Changing a minibinder against a DUF4111 domain-containing protein

The target is a DUF4111 domain-containing protein from Bacillaceae.

Target sequence: MNLIFILVSFGESGTKGICIAGRPIHEVFPVVPRSDYISSIVGDFHDCLENIEEDPIYCTLNMIRVFWYLKEGVISSKQEAGEWGVINLPEEFRVTIKKVNDCYSGKNDDCTFTKEELVIIRDHFSDHVQELLR

Starting binder sequence: QTYTLNIEYPKSPKLAEEAGDKVEFLLKLFAKSIKNKPEVKIEKDKDGNVSGADIEFKEKEDALRQLELLRQAFQ

Predicted starting complex, target first:
Amino acid sequence: MNLIFILVSFGESGTKGICIAGRPIHEVFPVVPRSDYISSIVGDFHDCLENIEEDPIYCTLNMIRVFWYLKEGVISSKQEAGEWGVINLPEEFRVTIKKVNDCYSGKNDDCTFTKEELVIIRDHFSDHVQELLR
Amino acid sequence: QTYTLNIEYPKSPKLAEEAGDKVEFLLKLFAKSIKNKPEVKIEKDKDGNVSGADIEFKEKEDALRQLELLRQAFQ
Repeated sequence: MNLIFILVSFGESGTKGICIAGRPIHEVFPVVPRSDYISSIVGDFHDCLENIEEDPIYCTLNMIRVFWYLKEGVISSKQEAGEWGVINLPEEFRVTIKKVNDCYSGKNDDCTFTKEELVIIRDHFSDHVQELLR
Repeated sequence: QTYTLNIEYPKSPKLAEEAGDKVEFLLKLFAKSIKNKPEVKIEKDKDGNVSGADIEFKEKEDALRQLELLRQAFQ
């Protein structure tokens, strides 16, 4: 997994700048119930379940991103999720995930998928994400 | 009064896309919990490639929460 670096500056308009906060997250703002803050990504996940046959590349990668976040708290890119998925998800659909990755990166222009291979992925994520959402 | 996070992405277009994916996911993660939807301005370099983002919040608490999540997502 490649390291991605960004620079972030924090500022307040209309006044002198506020120093960048370095305090741990639990010291800066209140605890928010998990269900309240994840609802948008859960909605995106459900859209992917419905649309995977029409847009298998983005839907598969986005479902992995939601699953990985819910399981381990990792915020990932589509490329990172694909790389993680081909290694960590069940062997039965790793060939499909590799094809998704090759299509996403532009290494393969023949990006057709069978309904059967997509249904296996969809059903896996539907079951396991539902368990993580409890 | 507003509170702004300025984010500078890597110069590589591919790494900038990956950084943008993470920023977008993070913003969606809290979209329904934020009373005042933040304003997002995508920054581009002279060649038209995405080079960063400015995210403007009306609440300091929301900006600081997003700053900590950015730190976690990129470390």

Every structure and binding effect described here is inferred by computation, and none has been measured.

Q: What happens when the starting binder, our first baseline, takes the changes L5I and K60I?

A: The design is disfavored by the calculation. In the baseline, Leu5 on the binder's first strand rests against target Val8 and Phe10, and Lys60 on its second helix also meets Phe10. Now the binder shifts: its Ile5 only grazes target Ile6 and Val8, its Ile60 grazes target Ile4, and its strand pairs differently with the target's. Lost packing around Phe10 may be the cost. Neither change is kept.

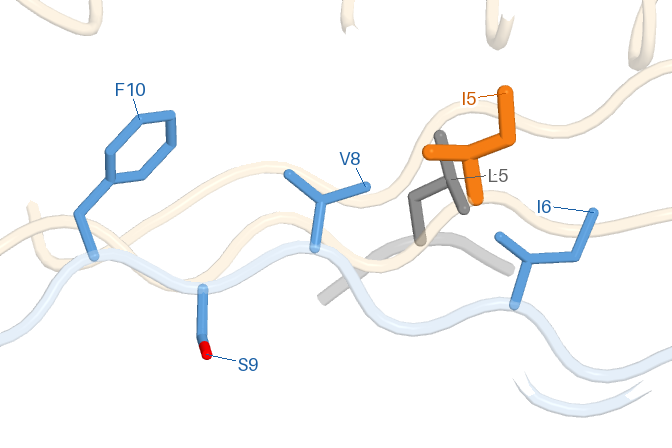
L5I near target Ile6, Val8, Ser9 and Phe10, with the old side chain gray, the new one orange and target residues blue. Each close-up shows one of several predicted models, with close polar atoms joined by dashes; the text follows the consensus of the predictions, so the two can differ.

Q: How does the binder fare with E24R, K28E and L29E in its first helix?

A: It is expected to be a much weaker binder, and it cannot be placed reliably. Binder Glu24 has no steady contact, but Lys28 forms a salt bridge with target Asp44, and Leu29 sits among target Tyr37, Ile38, Ile41 and Tyr69. The new glutamates probably repel Asp44 and put charge into a hydrophobic patch. The baseline stays.

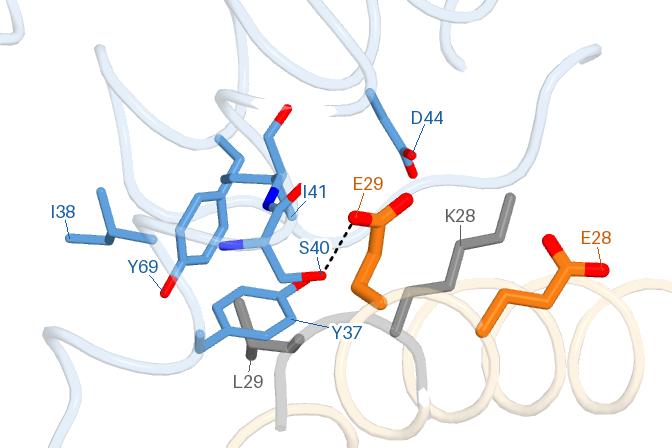
L29E and K28E with target Tyr37, Ile38, Ser40, Ile41, Asp44 and Tyr69.

Q: What about L15Q together with E61P?

A: The pair is predicted to be strongly deleterious, leaving no trustworthy pose. Contacts explain little, since Leu15 in the binder's first helix only brushes target Ile4, and its Glu61 has no steady partner. Proline lacks a backbone amide hydrogen, so it may disturb the second helix.

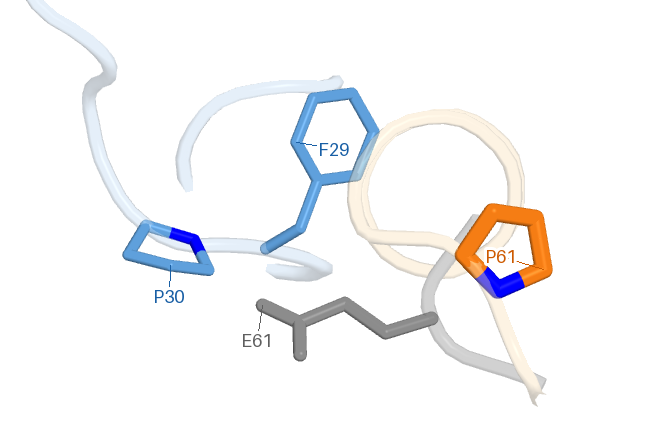
E61P laid onto the baseline's pose, near target Phe29 and Pro30.

Q: Suppose the changes are L5I, F25A and L29F. What follows?

A: By the model, this design is far less likely to bind, and its position is uncertain. Phe25, in the baseline's first helix, lies against target Ile41, Arg65, Tyr69 and Ile75. Alanine would leave much of that space empty, while a ring replacing binder Leu29 might crowd the adjoining patch. Branching at binder position 5 could also upset the fit with target Val8 and Phe10.

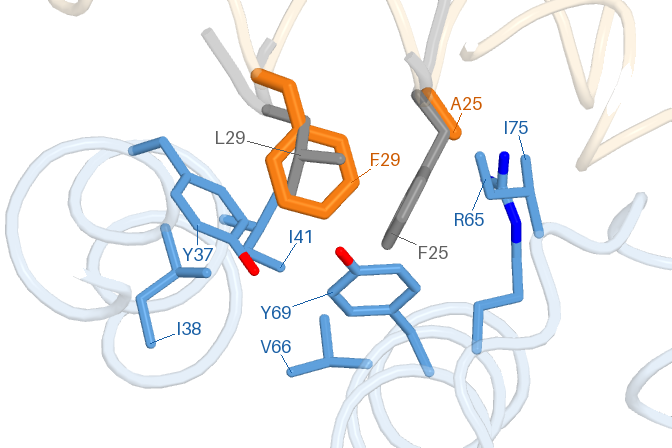
L29F and F25A overlaid on the baseline's pose, with target Tyr37, Ile38, Ile41, Arg65, Val66, Tyr69 and Ile75.

Q: F30L stays hydrophobic and E68D stays acidic. How do they do together?

A: The calculation heavily disfavors them and finds no dependable binding arrangement. In the baseline, Phe30 of the first helix touches target Tyr37, and Glu68 of the second touches target Ile25. Both replacements are smaller and perhaps fall short of those partners.

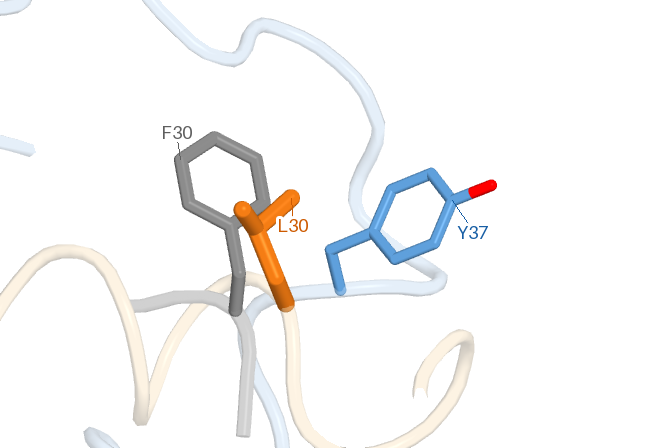
F30L beside target Tyr37.

Q: What would you expect from A19I and A63W?

A: A much weaker binder is expected, with no reliable placement. Ala63 in the binder's second helix fits against target Phe10, and Ala19 in its first lightly touches target Ile4 and Ile6. There may be too little room for a bulky side chain at one or both sites.

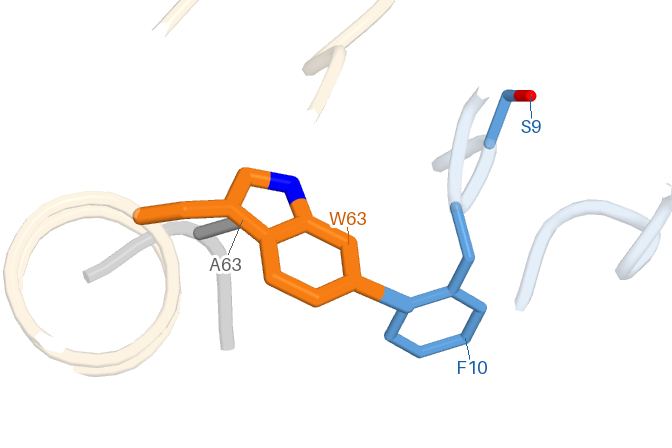
A63W beside target Ser9 and Phe10.

Q: K22Q and R65L each remove a positive charge. What is the result?

A: They are predicted to be highly deleterious, and no clear complex emerges. Lys22 in the binder's first helix lies along target Ile75 and Ser76 and forms a salt bridge with Glu80, which neutral glutamine cannot do. That loss is a plausible cause, though binder Arg65, which meets target Phe29 from the second helix, changes too.

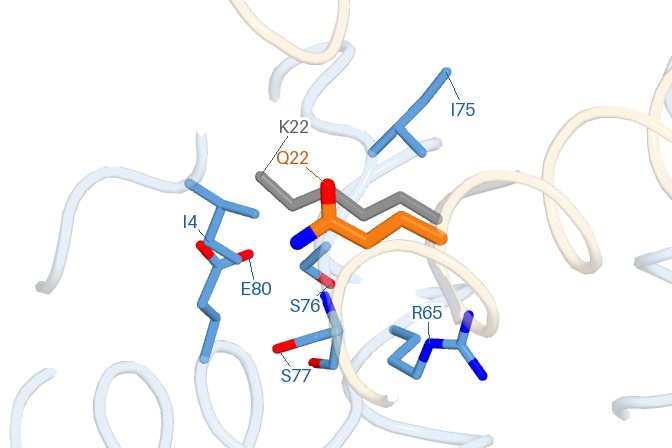
K22Q laid onto the baseline's pose, with target Ile4, Arg65, Ile75, Ser76, Ser77 and Glu80.

Q: Where do E8I, K14G and F25V lead?

A: Binding becomes far less likely, by the model, and the pose is unresolved. Binder Glu8 pairs with target Leu7 through its backbone, which isoleucine could also do. Glycine, however, removes the binder Lys14 side chain that hydrogen-bonds to target Gln79 and may loosen the first helix. Valine probably cannot fill the space of binder Phe25.

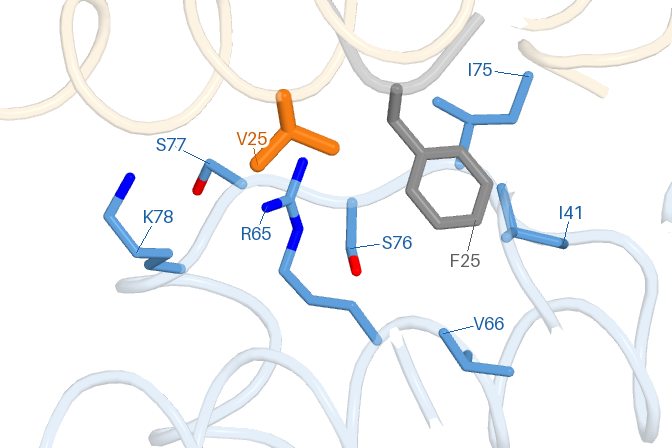
F25V overlaid on the baseline's pose, with target Ile41, Arg65, Val66, Ile75, Ser76, Ser77 and Lys78.

Q: And if the design carries K11S, F25L and L64E?

A: It is strongly disfavored by the calculation, which gives it no credible position. The binder's loop residue Lys11 has no steady contact to lose. Likelier causes are that leucine covers less of the target than binder Phe25 does, and that a charge replaces second-helix Leu64 against target Phe10.

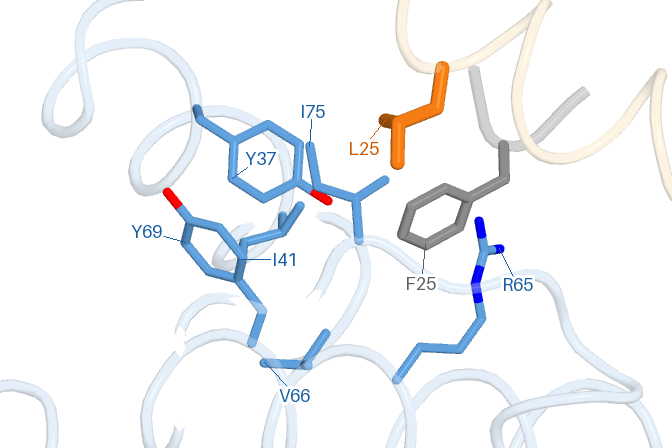
F25L with target Tyr37, Ile41, Arg65, Val66, Tyr69 and Ile75.

Q: How do E8F and F74Y compare with the baseline?

A: This is expected to be a far weaker binder, and its placement is in doubt. Phe74, in the binder's terminal loop, rests on target Ile4 and Ile6, nonpolar neighbors that may not suit tyrosine's hydroxyl. A ring at binder position 8, where the strand pairs with target Leu7, could matter as well.

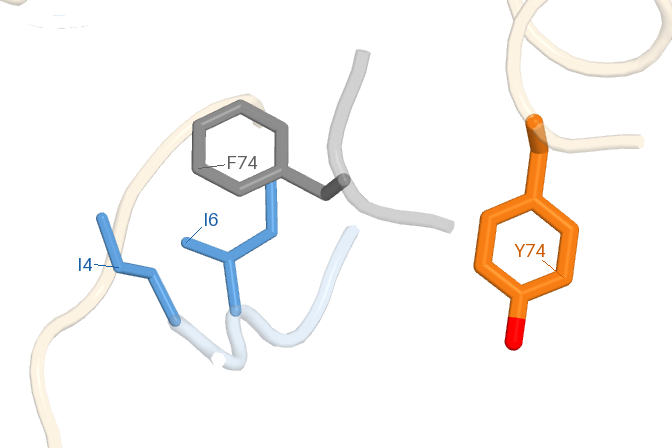
F74Y laid onto the baseline's pose, beside target Ile4 and Ile6.

Q: What do Y3F, L69M and F74A do?

A: Their predicted effect is severely deleterious, with no convincing pose. In the baseline, strand residue Tyr3 contacts target Phe10 and Glu12, while second-helix Leu69 only skims target Ile25. Removing the binder's Phe74 ring from target Ile4 and Ile6 is the most drastic change chemically, though its share cannot be separated. The starting binder remains the baseline.

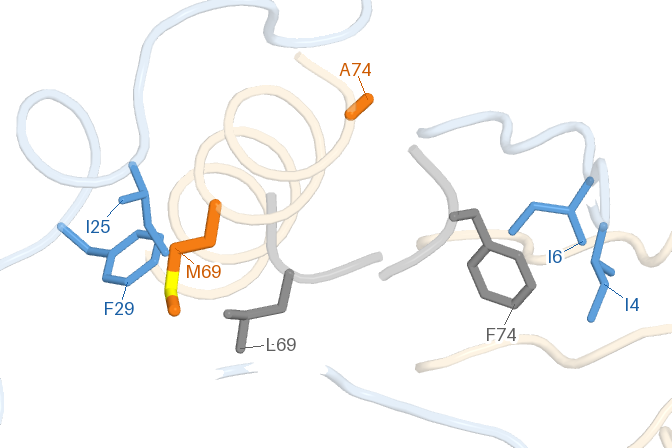
F74A and L69M overlaid on the baseline's pose, with target Ile4, Ile6, Ile25 and Phe29.

Q: What happens with T4N and Q66F?

A: The design is favored by the calculation and becomes the baseline. On the binder's strand, Asn4 keeps the backbone hydrogen bond that threonine makes with target Gly11. In its second helix, neither Gln66 nor Phe66 touches the target steadily. The contacts do not explain the gain, and neither change can be credited alone.

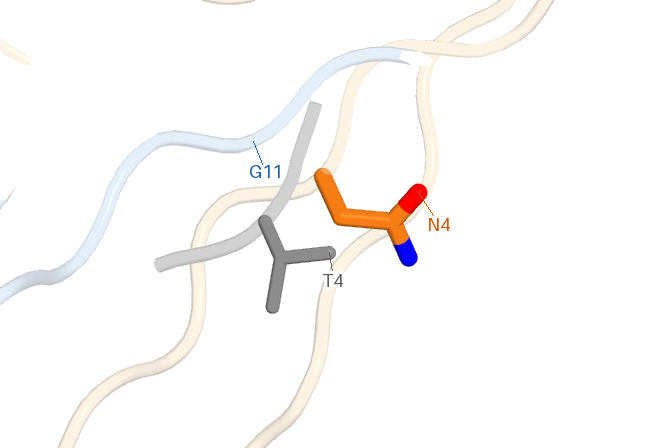
T4N beside target Gly11.

Q: Starting from there, how do N4K, D21E and Q72N fare?

A: The result is expected to be a stronger binder, so all three join Q66F in the baseline. Binder Lys4 retains the backbone bond to target Gly11. In the first helix, Glu21 keeps aspartate's hydrogen bonds with target Arg65 and Lys78 and the salt bridge to Lys78, but no longer leans on Ser77. Second-helix Asn72 brushes target Val28, where glutamine has no steady contact. Elsewhere, binder Lys22 adds packing against target Ser77 and Glu80, while hydrogen bonds to target Tyr104 and Ser40 disappear. The helix may sit better along this charged stretch, but no single change is isolated.

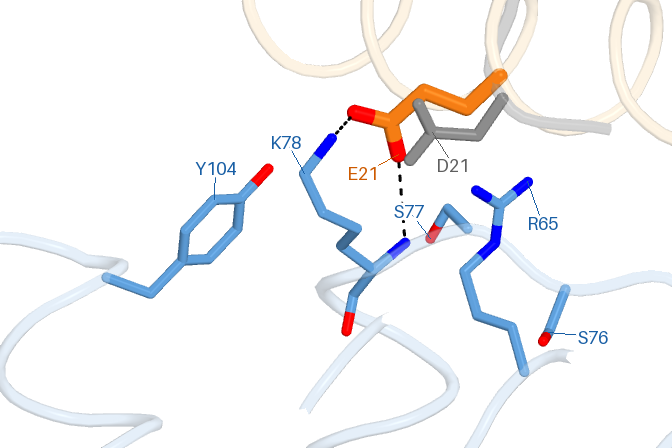
D21E with target Arg65, Ser76, Ser77, Lys78 and Tyr104.

Q: What comes of L5K, F25L and K32N?

A: The model makes this design much less likely to bind and cannot settle its position. Lysine brings charge to where binder Leu5 meets target Val8 and Phe10. Leucine may underfill the site of binder Phe25, which in this baseline includes target Val66, and asparagine may not reach target Tyr37 as binder Lys32 does. None is kept.

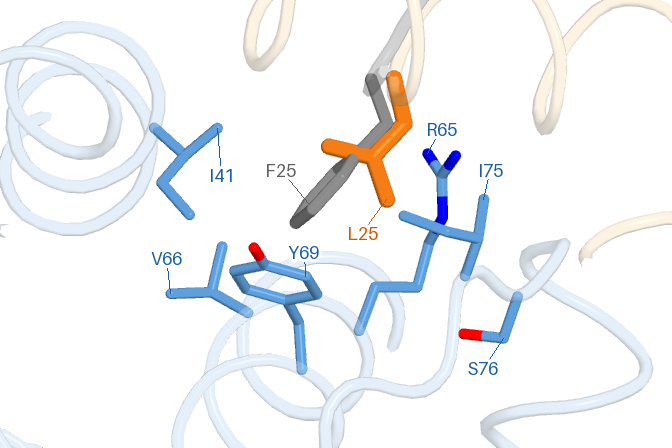
F25L with target Ile41, Arg65, Val66, Tyr69, Ile75 and Ser76.

Q: Consider Q1Y, K22R and K32E. Which way does the prediction move?

A: The calculation strongly disfavors them. At the binder's tip, Tyr1 loses glutamine's hydrogen bond to target Glu12. In its first helix, Arg22 keeps the salt bridge to target Glu80, and Glu32 stays against target Tyr37 while adding hydrogen bonds to Ser39 and Ser40. Yet binder Glu18 loses its bond to target Ser77, and binder Leu29 and Ala73 lose their packing with target Tyr37 and Ile75, respectively. These losses may outweigh the new bonds.

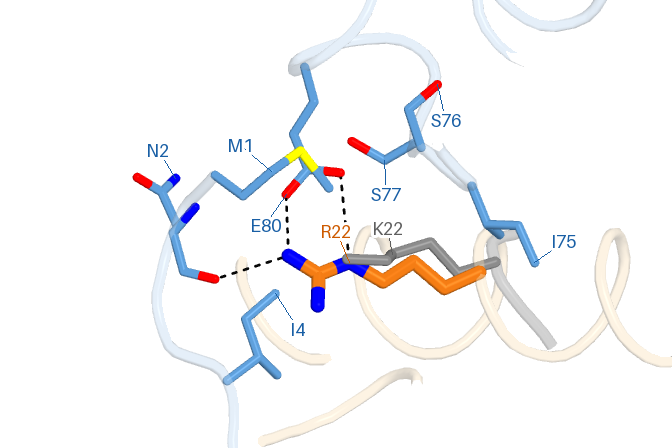
K22R with target Met1, Asn2, Ile4, Ile75, Ser76, Ser77 and Glu80.

Q: How about L15M, E61D and L64P?

A: The set is predicted to be very deleterious, and the binder moves. Its Pro64 keeps leucine's contact with target Ile25 but loses Phe10. Its Met15 grazes target Glu12 and Gly14 instead of Ile4, and position 61 still has no steady partner. Backbone bonds to target Ser9 and Gly11 vanish. Proline may distort the second helix and so displace the strand.

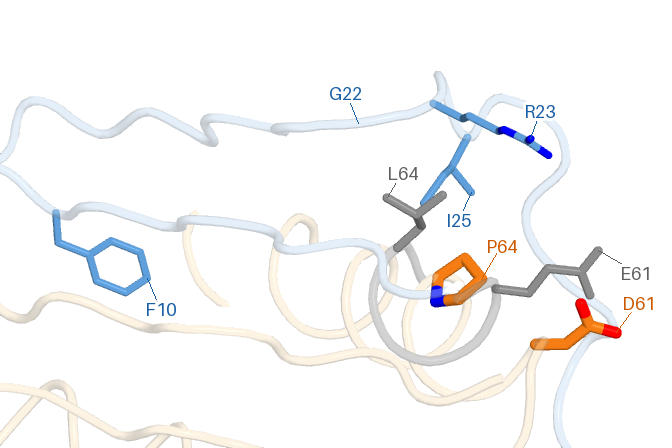
L64P and E61D with target Phe10, Gly22, Arg23 and Ile25.

Q: What is the effect of L5S with R71Q?

A: We should expect a much weaker binder. Its Ser5 loses leucine's hold on target Val8 and Phe10, the pose changes, and the backbone bonds to target Ser9 and Gly11 break. Second-helix Gln71 meets target Ile20, where arginine has no steady contact. A small polar residue probably cannot anchor the strand as leucine does.

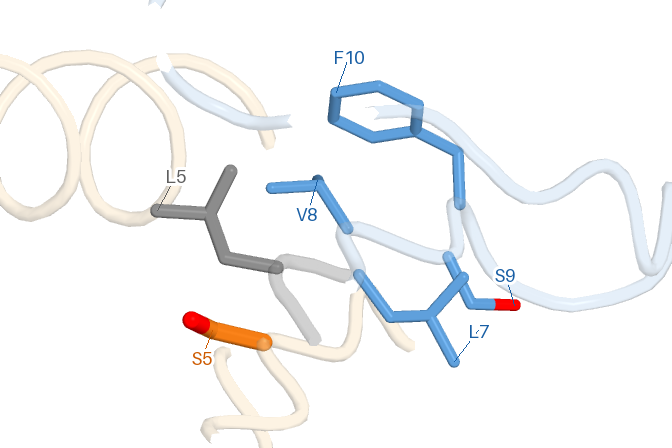
L5S with target Leu7, Val8, Ser9 and Phe10.

Q: What do K4A, S33G and F74Y bring?

A: By the model, the design is far less likely to bind, and the baseline stands. Binder Ala4 loses the backbone bond to target Gly11. In the first helix, Gly33 trades serine's contact with target Pro30 for a light touch on Val32. Binder Tyr74 leaves target Ile4 and Ile6 and only skims Cys19, Ile20 and Ala21. Its hydroxyl may be unwelcome at the old site, although F74Y is never tested alone.

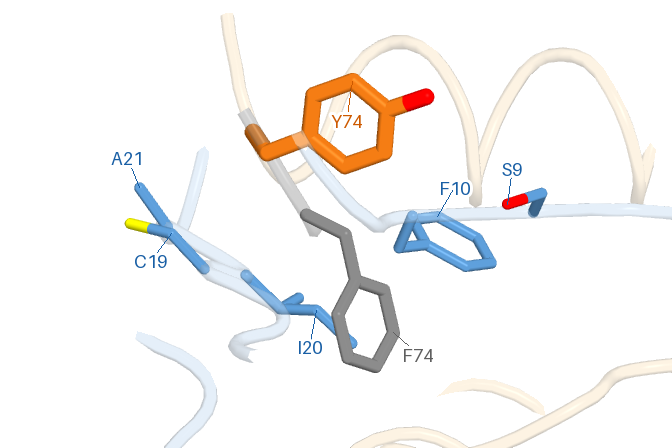
F74Y with the old binder laid onto the new pose, near target Ser9, Phe10, Cys19, Ile20 and Ala21.

The best design overall carries T4K, D21E, Q66F and Q72N, and the calculation strongly favors it over the start.

Final binder sequence: QTYKLNIEYPKSPKLAEEAGEKVEFLLKLFAKSIKNKPEVKIEKDKDGNVSGADIEFKEKEDALRFLELLRNAFQ

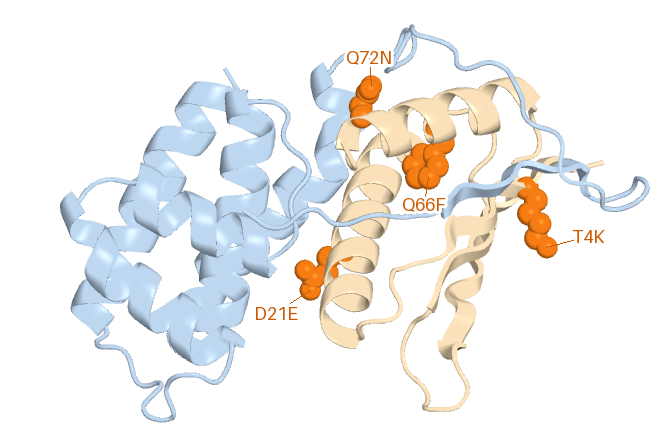
The final complex, with the target pale blue, the binder pale orange and side chains that differ from the start as orange spheres.

What does this target want from a binder? The predictions favor a strand whose positions 2, 4, 6 and 8 pair through the backbone with target Ser13, Gly11, Ser9 and Leu7. Threonine, asparagine and lysine all maintain that pairing at binder position 4. Around the strand, they favor hydrophobic cover for target Ile4, Ile6, Val8 and Phe10, supplied by binder Leu5, Ile7, Leu64 and Phe74, with a small Ala63.

On the binder's first helix, they favor the aromatic Phe25 and aliphatic Leu29 against the patch around target Ile41 and Tyr69. Complementary charges border it: binder Glu21 faces target Lys78, binder Lys22 faces target Glu80, and binder Lys28 faces target Asp44.

The predictions disfavor designs that shrink binder Phe25, replace Phe74, put polar side chains at positions 5, 29 or 64, remove the salt bridges, or place proline in the second helix. Because every design combines changes, each of these preferences is an inference, and added hydrogen bonds do not guarantee stronger predicted binding.